The starting design is a nanobody modelled against a gammaproteobacterial hydroxymyristoyl-ACP dehydratase. All structures and binding effects here are inferred by computation, not observed.

Target: MMLPVFLNPPAISKYSLQLSFTLSKDLFWFAGHFPEQAIFPGVAQIDWVMHYAQTYFNITAFGGIDVVKFQSPLCPEDDVVLTIDWLFEKNKLKFEYAKSNKIASTGQINL

Starting design: QVQLQESGGGLVQPGGSLRLSCAASGTDFAIHRMGWYRQAPGKERELVASILTSVNTIYAESVEGRFTISRDNVKNTLYLQMNSLKPEDTAMYYCRDKVADSWGQGTQVTVSS

Numbering is sequential along each chain. CDR1 lies against the target's K14 and Y15 and the strands carrying Q18 and D85. CDR2 meets target A11 and S16, while CDR3 reaches target K90, K94 and E96. Each variant edits the template, the best binder so far.

## Variant 1

What follows from Y59→F and R96→N? Y59 grazes target N101, and R96 sits near target K94.

Result: Predicted affinity is higher, and this becomes the template. F59 still grazes N101, while N96 makes no lasting contact. Relief of repulsion between positive charges is plausible, though neither edit is isolated.

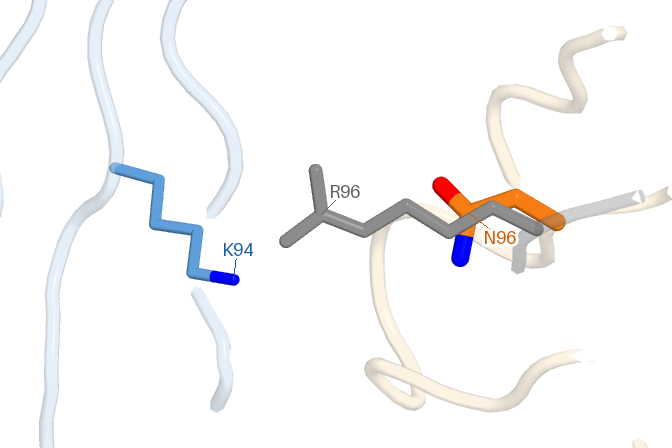
R96→N near target K94, with the old side chain gray, the new orange and the target blue. Here and below, any dashes link polar atoms that lie close in one sampled model; the text counts only contacts that most of the models share.

## Variant 2

Do H32→Q and F59→I matter, when the old residues only brush target Y15 and N101, respectively?

Result: The variant is predicted to bind more weakly. Both light contacts persist, leaving the loss unexplained.

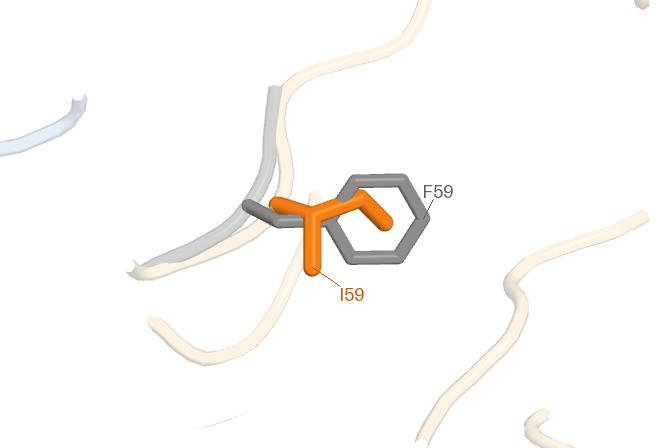
F59→I, with no target residue close enough to draw.

## Variant 3

What about R33→D with N56→K? R33 hydrogen-bonds to target Q18 and the L17 backbone and pairs with D85. N56 rests on target A11.

Result: Binding is far less likely, by the model, and no reliable pose emerges. An aspartate facing D85 could be repelled, though K56 may contribute.

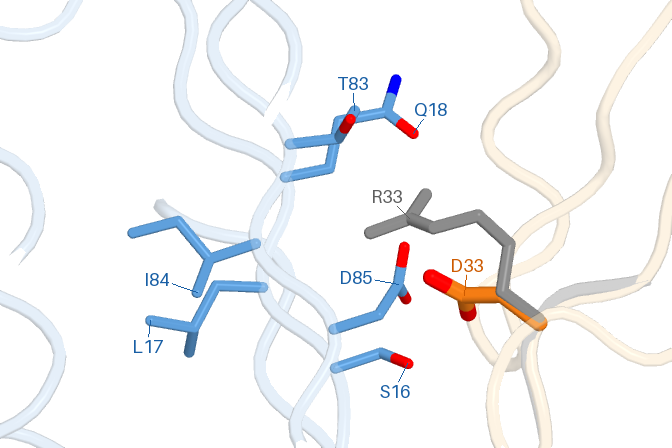
R33→D overlaid on the earlier pose, near target S16, L17, Q18, T83 and D85.

## Variant 4

How do N56→D and D101→E fare? N56 touches target A11, and D101 forms salt bridges with target K90 and K94.

Result: Predicted affinity is lower. D56 keeps its contact, but E101 loses the K94 bridge. The longer acid may fit less well, or the charge at 56 may be unwelcome.

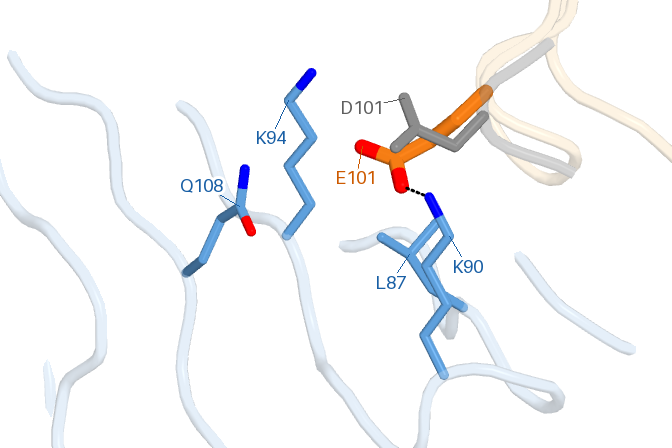
D101→E among target L87, K90, K94 and Q108.

## Variant 5

What does D101→W do alone, replacing the acid that lies against target L87 and pairs with both lysines?

Result: Predicted affinity is about the same, and the template stays. W101 lies against L87 and K94, and binder V99 gains target F88. Nonpolar contact may offset the lost salt bridges.

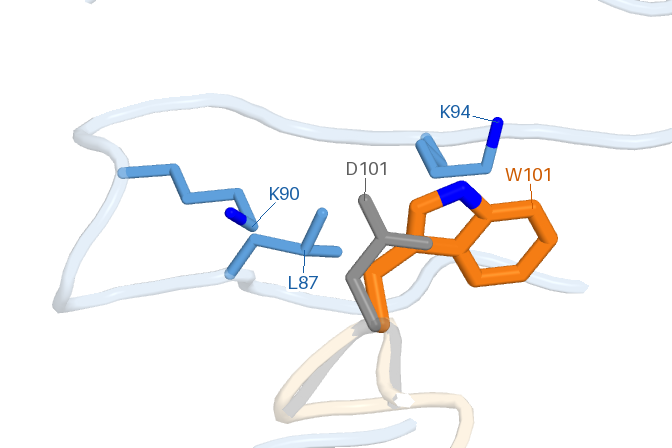
D101→W beside target L87, K90 and K94.

## Variant 6

I31 rests against target K14 and Y15. What happens with I31→E?

Result: This variant is predicted to bind more tightly and becomes the template. E31 keeps both contacts, and binder H32 settles against Y15. An acid probably suits the nearby lysine, although no salt bridge appears.

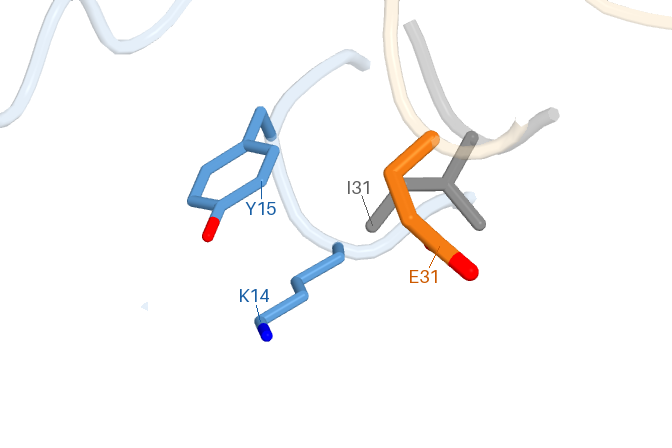
I31→E beside target K14 and Y15.

## Variant 7

What comes of S54→T and K98→F? S54 has no lasting contact, and K98 here only skims target D85, L87 and E96.

Result: Predicted binding is essentially unchanged, so neither edit is kept. T54 stays free and F98 skims D85 and L87. Polar links to target T83, N101 and K102 disappear at no evident net cost.

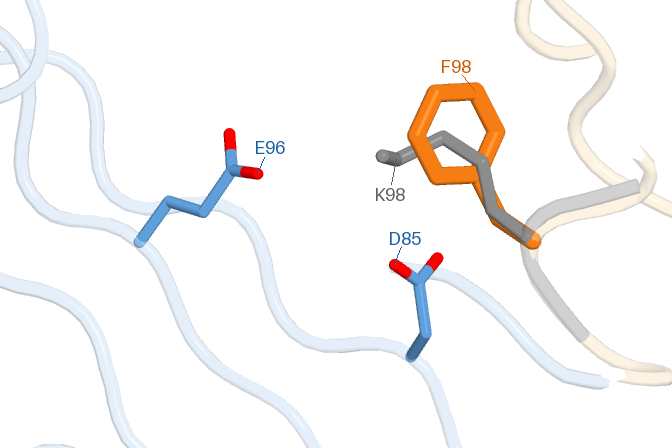
K98→F near target D85 and E96.

## Variant 8

How does CDR2 respond to T53→S, N56→A, I58→F and F59→Y? T53 has no stable partner, while N56 touches target A11, I58 touches Q18 and F59 grazes N101.

Result: The variant is more likely to bind, by the model, and all its edits enter the template. A56 now meets Q18, F58 lies against target A98 and N101, and the Y59 backbone hydrogen-bonds to N101. Binder E31 gains hydrogen bonds to target S13 and K14, and R33 pairs with target E96. The interface seems to reseat, but no single edit can take the credit.

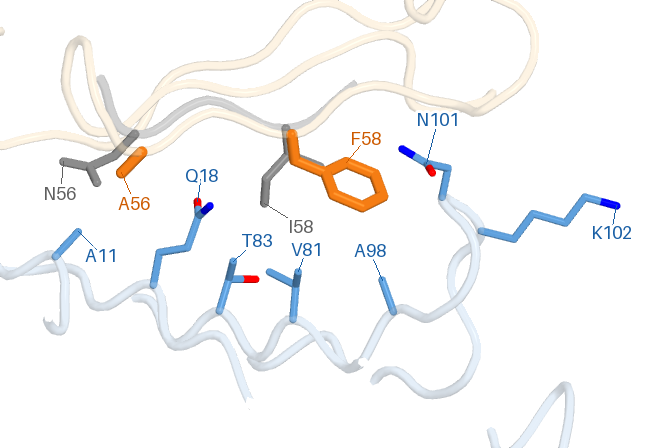
I58→F and N56→A among target A11, Q18, A98 and N101.

## Variant 9

What of E31→R, R33→L, L52→S and V99→L together? On the target, E31 holds S13 to Y15, R33 pairs with D85 and E96, L52 covers A11, I12, S16 and L17, and V99 touches Y15 and F88.

Result: Binding becomes far less likely, by the model, with no dependable pose. Lost charge pairing and reduced nonpolar cover are both plausible causes.

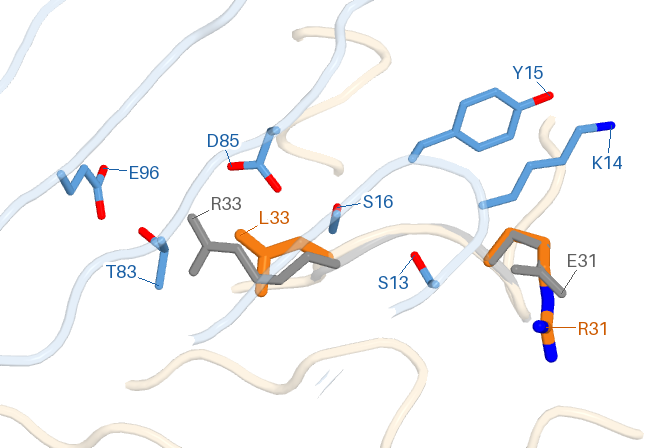
E31→R and R33→L overlaid on the earlier pose, near target K14, Y15, D85 and E96.

## Variant 10

K98 now forms a salt bridge with target E96. What does K98→F do alone?

Result: Predicted affinity holds level, and the template stands. F98 leans on target D85, while binder R33 loses its hydrogen bond to target T83 and L52 leaves target I12. The K98 bridge appears dispensable.

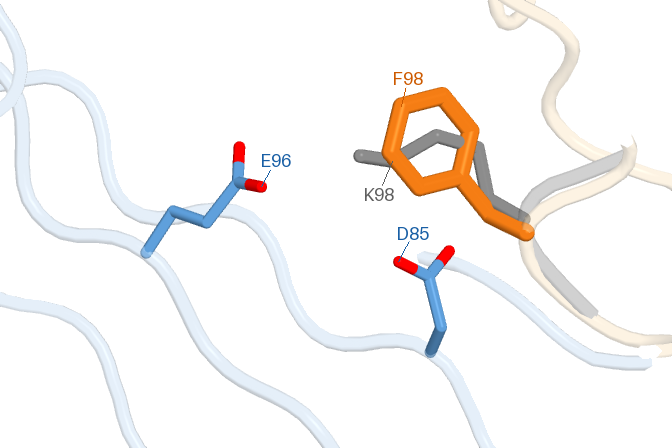
K98→F beside target D85 and E96.

## Variant 11

And K98→T, which puts a small polar residue in place of target E96's lysine partner?

Result: The variant is about as likely to bind, by the model, and is not adopted. T98 also touches target D85, while binder D101 loses its bridge to target K94. Position 98 seems tolerant, perhaps because R33 already pairs with these acids.

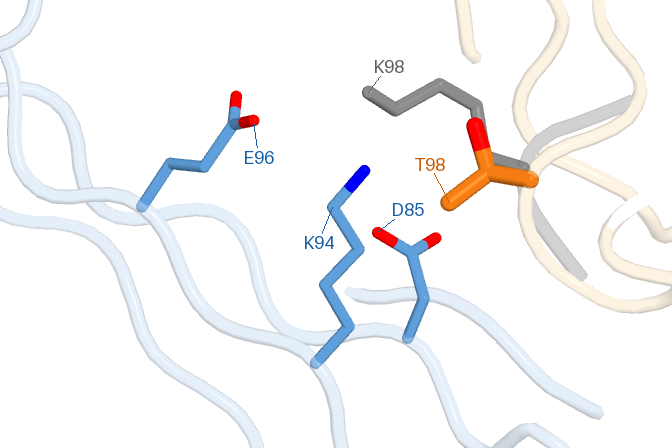
K98→T near target D85, K94 and E96.

## Variant 12

What happens with L52→R and D101→N? L52 fills the target patch around I12 and L17, and D101 pairs with target K90 and K94.

Result: The variant is far less likely to bind, by the model, and finds no convincing pose. Since tryptophan was tolerated at 101 earlier, suspicion falls on a long, charged arginine in a largely nonpolar patch, though this is not isolated.

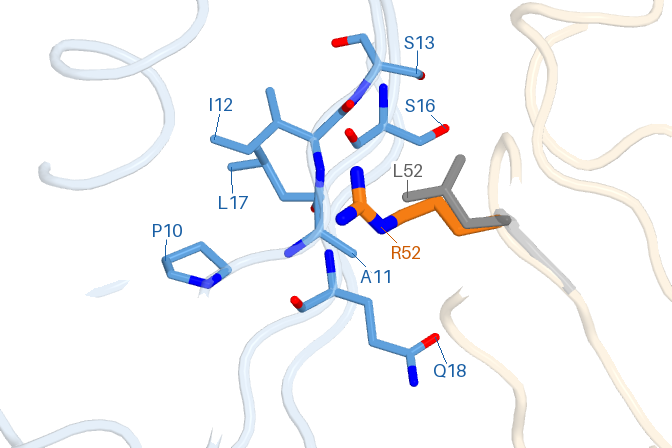
L52→R overlaid on the earlier pose, near target A11, I12, S16 and L17.

## Variant 13

V55 has no lasting target contact. Does V55→G change anything?

Result: Predicted affinity hardly moves, and V55 stays. G55 is also free. Binder L52 gains target Q18 and F58 gains target V81, perhaps balancing hydrogen bonds lost by E31 and R33.

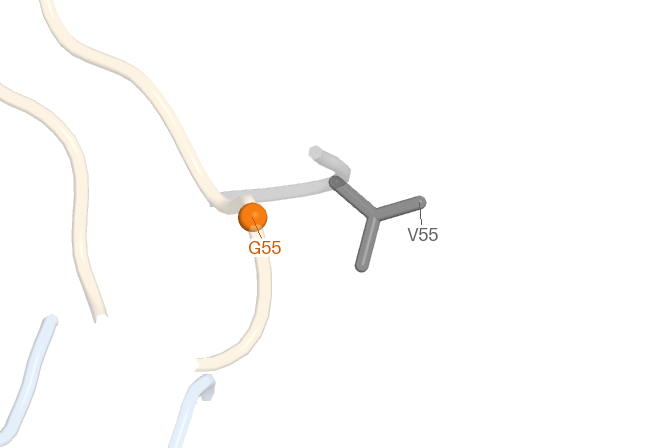
V55→G, with the old binder overlaid on the new pose and no target residue close enough to draw.

## Variant 14

Where do R33→G and F58→L lead? R33 pairs with target D85 and E96, and F58 covers target A98 and N101.

Result: Weaker binding is predicted. G33 offers only a backbone hydrogen bond to target S16, L58 keeps only A98, and binder Y59 loses its bond to N101. Binder K98 picks up D85, apparently too little to compensate for the smaller side chains.

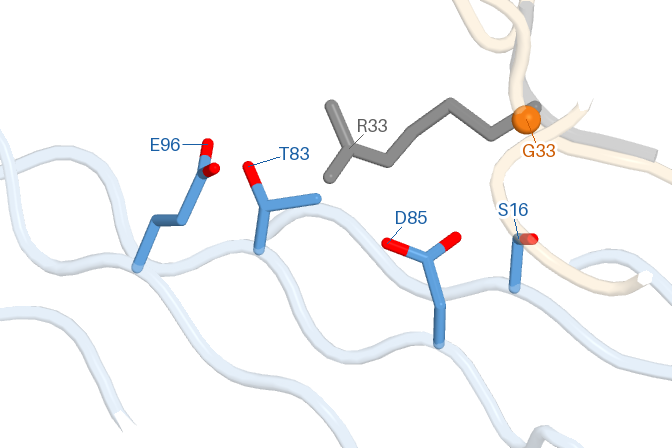
R33→G near target S16, T83, D85 and E96.

## Variant 15

What about combining S54→T and V55→G, where neither old residue holds the target?

Result: Predicted binding stays much the same, as does the template. T54 reaches target S13, but binder E31 loses its hydrogen bonds to S13 and K14, possibly an even trade.

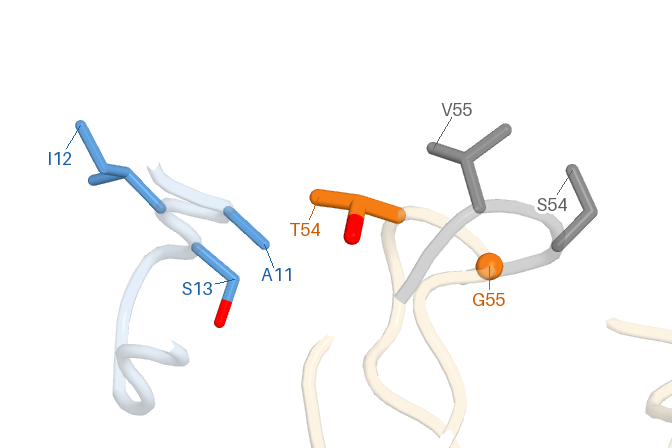
S54→T and V55→G near target A11, I12 and S13, with the old binder overlaid on the new pose.

## Variant 16

How do R33→Y and L52→N fare, replacing the partner of target D85 and E96 and the cover over target I12 and L17?

Result: By the model, binding is far less likely, and no trustworthy pose remains. Tyrosine cannot supply the positive charge, and asparagine probably suits the nonpolar patch poorly. Either could be responsible.

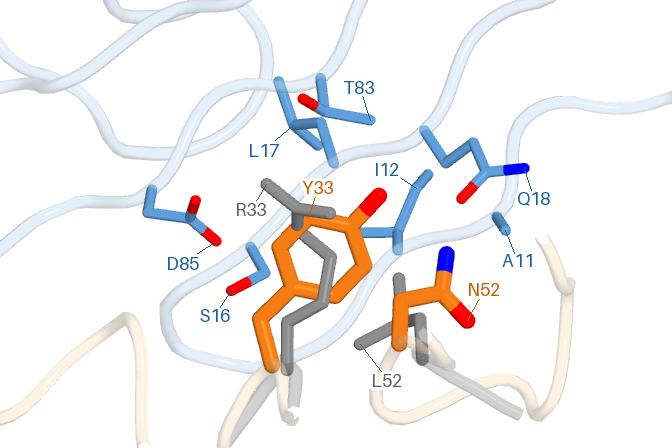
R33→Y and L52→N overlaid on the earlier pose, near target I12, L17, Q18 and D85.

## What the target wants

The best design is variant 8, carrying I31→E, T53→S, N56→A, I58→F and R96→N, with Y59 restored. Its predicted affinity is far higher than the start's, and its interface is modelled with confidence.

Final design: QVQLQESGGGLVQPGGSLRLSCAASGTDFAEHRMGWYRQAPGKERELVASILSSVATFYAESVEGRFTISRDNVKNTLYLQMNSLKPEDTAMYYCNDKVADSWGQGTQVTVSS

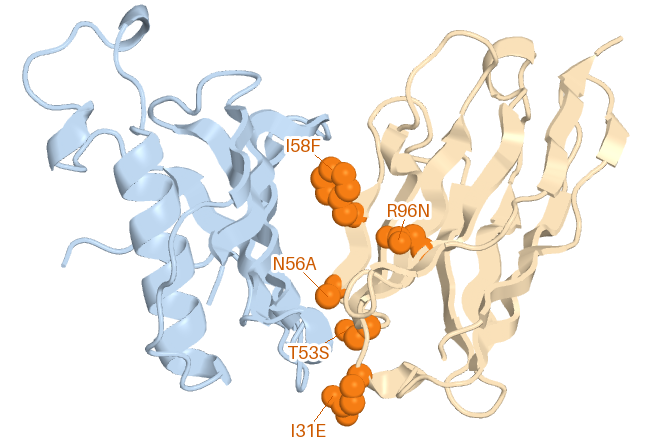
The final complex, target pale blue and binder pale orange, with changed side chains as orange spheres.

The predictions favor arginine at binder position 33, facing target D85 and E96, and leucine at 52, over target I12 and L17. Every variant replacing either fares worse, though always alongside other edits. They also favor glutamate at 31 beside target K14 and, as a group, small residues at 53 and 56 with aromatics at 58 and 59 near target N101.

Binder D101 pairs with target K90 and K94, although tryptophan serves about as well. Positions 54, 55 and 98 tolerate the changes tried. The predictions argue against removing the positive charge at 33, making 52 polar or charged, or placing a positive charge at 96 beside target K94.